# Design review: a nanobody against a YhcH/YjgK/YiaL family protein

A lone phenylalanine, set in a loop beside a leucine, marks the site on this YhcH/YjgK/YiaL family protein from Bacillota. The rest of the site mixes aliphatic, polar and charged residues.

Target sequence: MIIGNLLNIKEEIGLYPSGIQAGLKFLLETDLFSLSLGEHEIQGKQIYAKITEYETEPKEQRRPESHEKYIDIQYICSGEEMITSAPIAGIGEIDEDCLRERDILFYKNVAAETQVILTQGMFAVFFPWDVHRANCNASEQPNKIKKILLKISMDVLNS

Starting nanobody: EVQLVESGGGLVQPGGSLRLSCAASGRTLEYYNVGWFRQAPGQEREFVALISPVLDITDYSDSAKGRFTISRDNAKNTVYLQMNSLKPEDTGVYFCAARYIGDIDKVYWGQGTQVTVSS

A model of the two together, with the target as the first chain:
């Protein structure tokens, strides 16, 4: 898991693999005057974005998940969200295998999760070896979130 | 909240040049996408040029490429549009617009400045 902030991107962009740089540059170069909720192709199916709105939930209602084909970059446009991460090594039992249809593995329980609070301008990068829970309450109350989820294919990570 | 004021419009002959300014107050433009749009009488508002926050990556409409240059001066909190080789079809009201980095909801617009290209 990598945590960053777009406000620091000038100093930090060169630290990322080229596929991740392409996704982060979309957040800077996008014609945001015409973007809508839903999916937007950046580089065909290799790099694309999902723009979503939702309310956060208690962590216990969020399923731990991982992806094999795509890296997640979760960028917070507005609101406050808690995200958790744990390494896939030492993770217990798979709850549901959706890899073929949706590129998702769900896990039953995950111990010793790292918790991170994301606010406007922050992003989190999740690799295939990062088990994570998104959409968790950062406080005792639900929060309204607007998010850009970037999907970066592992095939273009180092292109 | 950011407020935008355009200036530098006027009457110019074909082949002439103008430099438009978009001065901001209330917030620094450093972390804003800033674009120029134009609207001719009886037409829809169209994209002209964009400069990204932080990295200053630029994009242009096909009609602007090679003739127009967008630039940013953070010390003056101002974005410029240098327009060269002006044509009668460049006539219209030019608007500055700003959107905070990664924000998809809120756009701030200036009032516009008139550009007229005629012989």

Every structure here is predicted, and every verdict on binding is computed from that prediction rather than measured. Numbering runs sequentially along each chain and follows no antibody scheme. Each variant changes the incumbent, the best nanobody so far. The first incumbent is the starting design, which has no reliable placement on the target.

1. By the model's reckoning, p.Pro53Ala+p.Tyr100Trp binds about as well as the incumbent. Removing a proline ring from CDR2 and enlarging an aromatic in CDR3 leaves the placement uncertain, so there are no contacts to interpret. Neither change is kept.

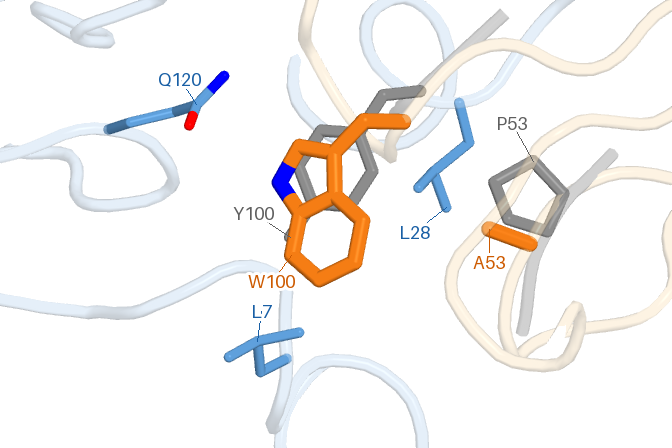
Changes p.Pro53Ala+p.Tyr100Trp, with old side chains gray, new ones orange, and target Leu7, Leu28 and Gln120 blue. Each close-up shows one of several predicted models, with close polar atoms joined by dashes; only those that persist from model to model count as bonds in the text.

2. For p.Ala97Gly+p.Gly102Ala against this target, the prediction is no effect. CDR3 loses one methyl group and gains another, and the nanobody still has no settled position. Both changes are dropped.

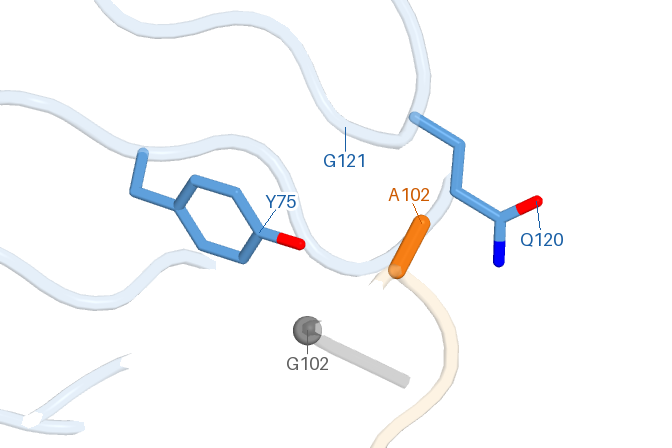
Change p.Gly102Ala near target Tyr75, Gln120 and Gly121, with the old binder laid onto the new pose.

3. If p.Asn33Ser goes ahead, the incumbent is expected to be outperformed. A credible pose appears, with Ser33 in CDR1 just brushing target Leu32. So light a contact hardly explains the gain, though asparagine may have fitted poorly here. Ser33 is carried forward.

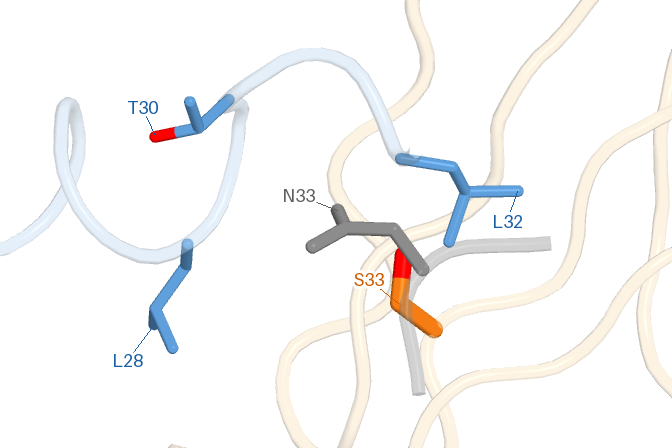
Change p.Asn33Ser with target Leu28, Thr30 and Leu32.

4. The model rates p.Ser33Thr+p.Ser52Val a far weaker binder than the incumbent. Binder Ser33 had grazed target Leu32, and Ser52 in CDR2 had rested on target Leu28; now the pose is uncertain. Branching near the backbone may crowd the interface, but this variant cannot apportion the blame. Both serines stay.

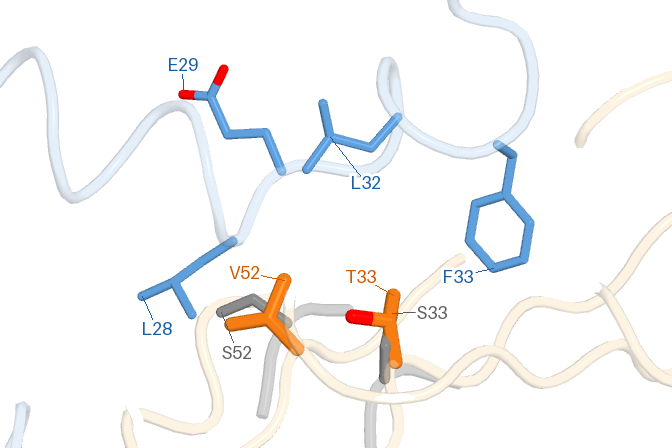
Changes p.Ser33Thr+p.Ser52Val with target Leu28, Glu29, Leu32 and Phe33.

5. For p.Ile101Val, the prediction is unfavorable. Ile101 in CDR3 lies against target Leu6 and Leu28, and with valine the model no longer places the nanobody reliably. This interface apparently depends on isoleucine's extra carbon, and Ile101 stays.

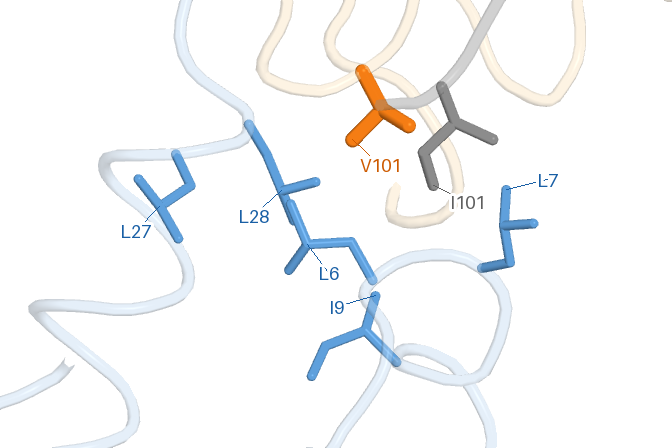
Change p.Ile101Val with target Leu6, Leu7, Ile9, Leu27 and Leu28.

6. If p.Gly35Arg+p.Ile104Gln goes ahead, the incumbent is predicted to be matched. In CDR1, Gly35 only skims target Leu32, whereas arginine hydrogen-bonds to the backbone of target Glu29 and meets Asp31. In CDR3, position 104 trades target Cys77 and Lys146 for packing on Leu32 and a hydrogen bond to Tyr75. The pose shifts: binder Glu30 and Arg99 form salt bridges with target Lys10 and Asp31 respectively, and binder Leu55 reaches target Ile13. However, binder Phe37 and Leu50 leave target Leu32, and binder Arg99 loses its hydrogen bond to the target's Asp31 backbone. Gains and losses seem to cancel, and neither change is kept.

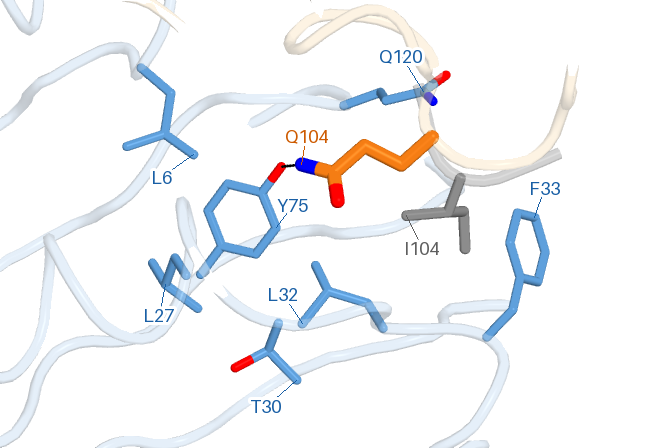
Change p.Ile104Gln with target residues including Leu32, Phe33 and Tyr75.

7. By the model's reckoning, p.Gly102Leu is a stronger binder than the incumbent. Gly102 in CDR3 offers only a backbone hydrogen bond to target Gln120, while leucine nestles against target Leu6, Leu7, Gln120 and Gly121. Burying that largely nonpolar surface probably drives the gain. Elsewhere, binder Glu30 gains a salt bridge with target Lys10, and binder Arg99 loses its bond to the target's Asp31 backbone. Leu102 is carried forward.

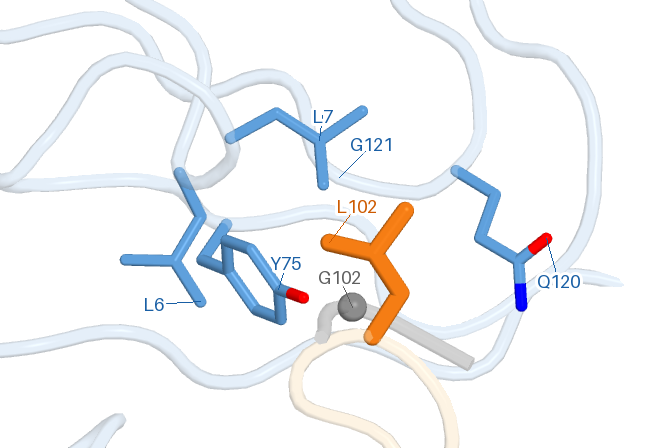
Change p.Gly102Leu with target Leu6, Leu7, Gln120 and Gly121.

8. For p.Leu55Ser, the prediction is strongly unfavorable. Leu55 in CDR2 sits against target Leu28, and with serine no dependable pose remains. A small hydroxyl side chain presumably cannot replace the hydrophobic contact between two leucines. Leu55 stays.

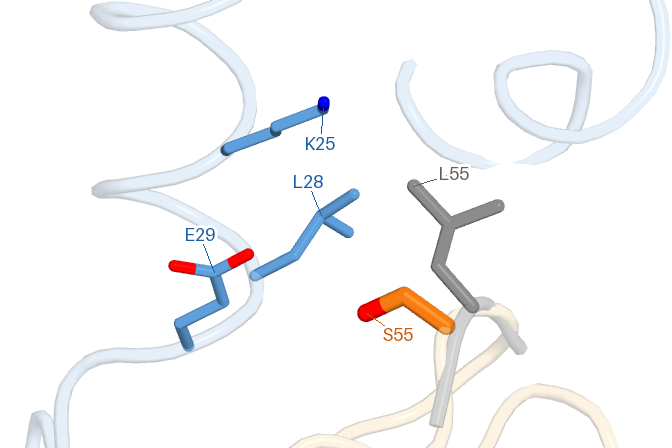
Change p.Leu55Ser with target Lys25, Leu28 and Glu29.

9. If p.Leu102Ala goes ahead, the incumbent is expected to remain the better binder. Alanine touches target Gln120 and makes a backbone hydrogen bond to it, but gives up Leu6, Leu7 and Gly121. Binder Ile101 gains a backbone hydrogen bond to target Tyr75, while the salt bridge to target Lys10 disappears. The new bonds seem a poor exchange for leucine's packing, and Leu102 stays.

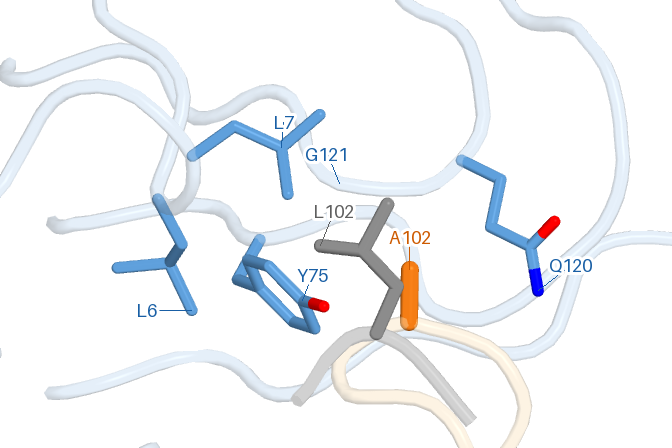
Change p.Leu102Ala with target Leu6, Leu7, Tyr75 and Gln120.

10. The model rates p.Pro53Ser as good a binder as the incumbent. Proline in CDR2 leans on target Leu28, which serine scarcely reaches. That contact and the rigid ring both appear dispensable, but the change is not adopted.

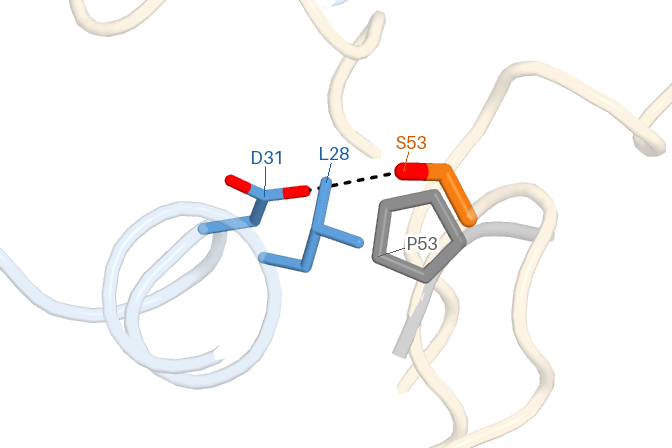
Change p.Pro53Ser with target Leu28 and Asp31.

11. For p.Val54Leu, the prediction is favorable. This CDR2 side chain moves from target Lys10 to the neighboring helix residue Ile9, while binder Pro53 loses contact with target Leu28. The longer leucine plausibly benefits from reaching a wholly nonpolar side chain. Leu54 is carried forward.

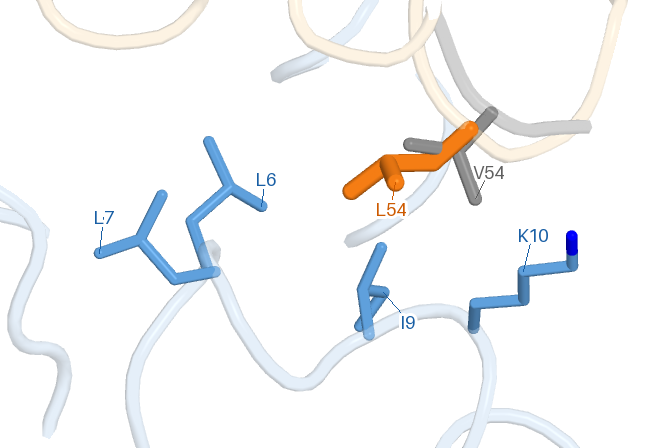
Change p.Val54Leu with target Leu6, Leu7, Ile9 and Lys10.

12. If p.Ser33Met+p.Asp59Asn goes ahead, the incumbent is predicted to be equaled. Binder Ser33 now grazes target Thr30 and Phe33, whereas methionine lies against Glu29. In CDR2, asparagine removes a negative charge close to that same glutamate and keeps only a faint contact. Easing the repulsion might be expected to help, yet the pair brings no net gain and is dropped.

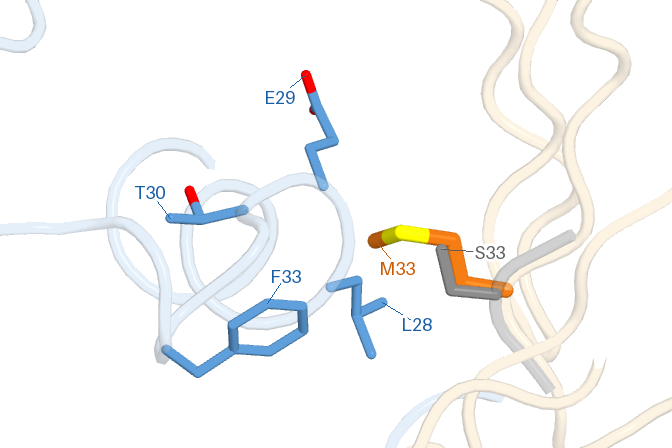
Change p.Ser33Met with target Leu28, Glu29, Thr30 and Phe33.

13. By the model's reckoning, p.Ile101Val now binds as well as the incumbent. Valine keeps target Leu6 but loses Leu28; binder Pro53 regains that leucine, and binder Arg99 hydrogen-bonds to target Thr30. The same change hurt in variant 5, so binder Leu54 and Leu102 may since have made the interface more forgiving. Ile101 is retained.

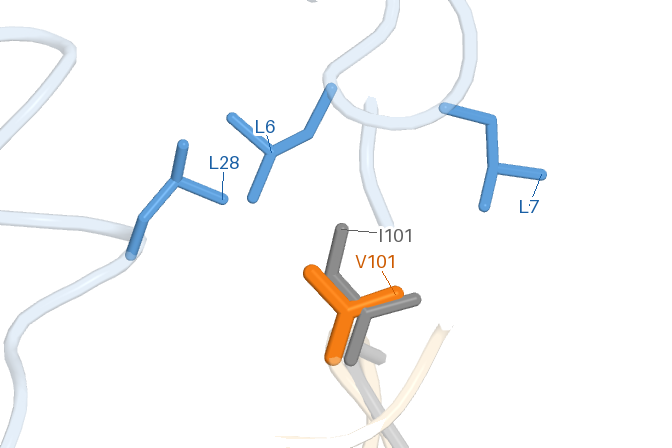
Change p.Ile101Val with target Leu6, Leu7 and Leu28.

14. For p.Val107Ile, the prediction is no effect. Valine, late in CDR3, already contacts target Phe33, and isoleucine adds Leu32. The extra nonpolar contact seems too small to matter alone, and the change is set aside.

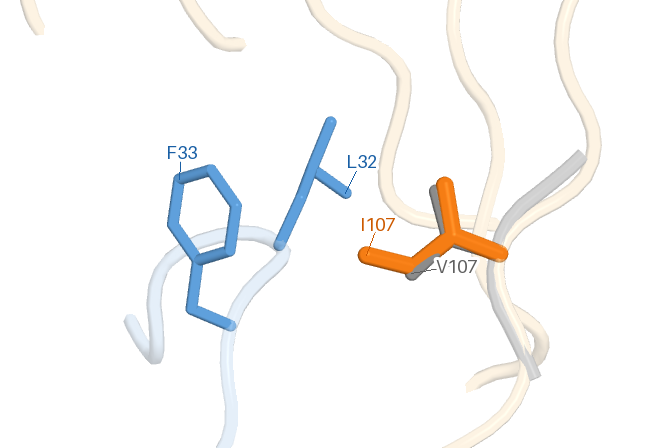
Change p.Val107Ile with target Leu32 and Phe33.

15. If p.Leu50Phe+p.Val107Ile goes ahead, the incumbent is expected to be surpassed. Position 50 in CDR2 moves from target Thr30 and Phe33 to Glu29 and Leu32, while binder position 107 stays on target Phe33. Because p.Val107Ile alone was neutral, the gain probably comes from the broad aromatic ring, by itself or together with the isoleucine. Both changes are carried forward.

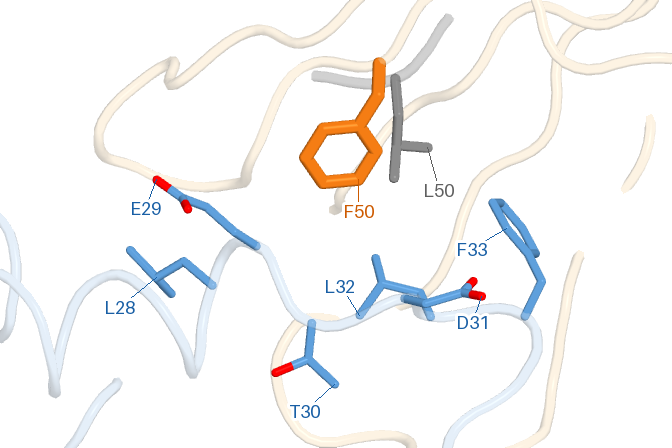
Change p.Leu50Phe with target Glu29, Thr30, Leu32 and Phe33.

16. The model puts p.Ile57Leu level with the incumbent as a binder. Ile57 in CDR2 spans target helix residues Lys25 and Glu29, while leucine keeps only Lys25. The exact aliphatic shape seems unimportant beside these flexible side chains. Ile57 stays.

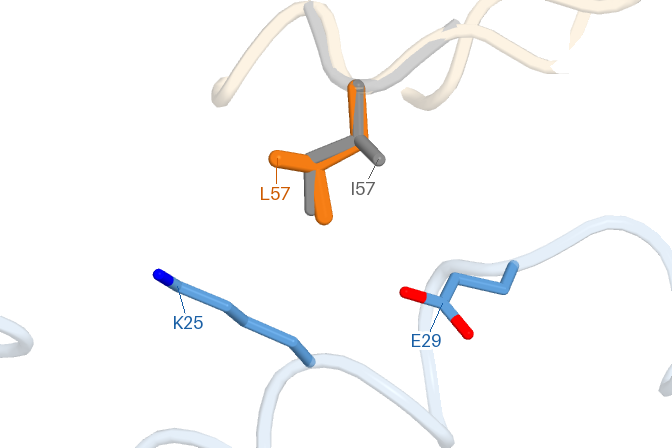
Change p.Ile57Leu with target Lys25 and Glu29.

17. For p.Ile104His, the computed effect is neutral. Ile104 in CDR3 now only skirts target Leu32, Cys77 and Lys146, and histidine settles against Cys77. Together with variant 6, this suggests a permissive position. The change is not kept.

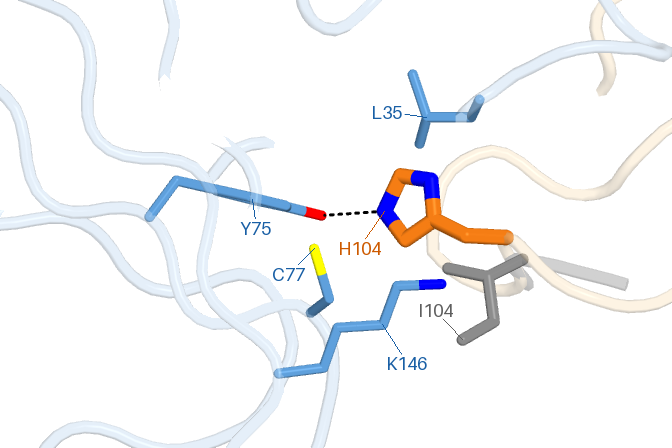
Change p.Ile104His with target Leu35, Tyr75, Cys77 and Lys146.

18. If p.Ser33Thr goes ahead, the incumbent is predicted to stay the better binder. Binder Ser33 now sits against target Leu32, and threonine contacts Thr30 instead. Since the larger methionine was tolerated in variant 12, branching near the backbone is a likelier problem than size. This change may also account for part of the loss in variant 4. Ser33 stays.

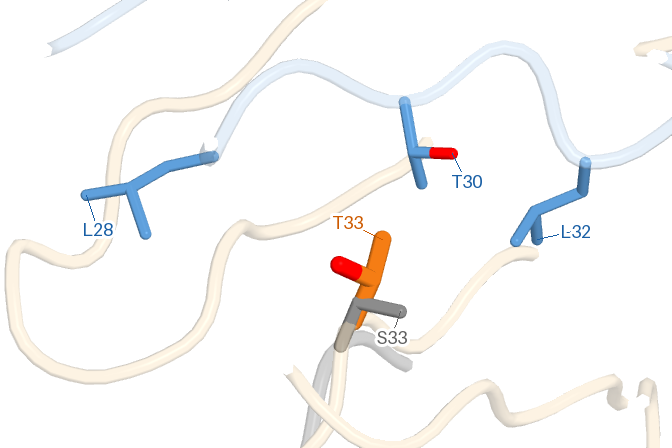
Change p.Ser33Thr with target Leu28, Thr30 and Leu32.

The best design overall is variant 15, which carries p.Asn33Ser+p.Leu50Phe+p.Val54Leu+p.Gly102Leu+p.Val107Ile. It is predicted to bind far better than the starting nanobody, and its interface is modelled with confidence.

Final nanobody: EVQLVESGGGLVQPGGSLRLSCAASGRTLEYYSVGWFRQAPGQEREFVAFISPLLDITDYSDSAKGRFTISRDNAKNTVYLQMNSLKPEDTGVYFCAARYILDIDKIYWGQGTQVTVSS

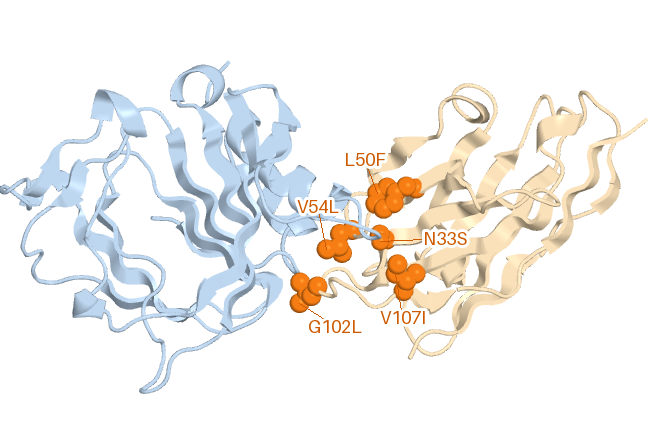
The final complex, with the target pale blue, the binder pale orange, and side chains that differ from the start as orange spheres.

The predictions favor a binder that covers this target's nonpolar residues with hydrophobic side chains from CDR2 and CDR3. Binder Leu55 lies across target Ile9, Lys10, Ile13 and Leu28, and binder Leu54 meets target Leu7 and Ile9. Binder Ile101 bridges target Leu6 and Leu28, while binder Leu102 covers target Leu6, Leu7, Gln120 and Gly121 and makes a backbone hydrogen bond to Gln120. Around target Leu32 and Phe33, the favored binder has an aromatic at 50, serine at 33 and a branched aliphatic at 107. Binder Glu30 adds a salt bridge to target Lys10, although no variant tests it directly.

The predictions argue against a small polar residue at binder position 55, glycine or alanine at 102, and asparagine or threonine at 33. Threonine there paired with valine at 52 fares especially badly, and valine at 101 is tolerated only in the improved interface. Binder positions 53, 57 and 104 accept the substitutions tried, and added hydrogen bonds or salt bridges bring no predicted gain where packing is lost in exchange.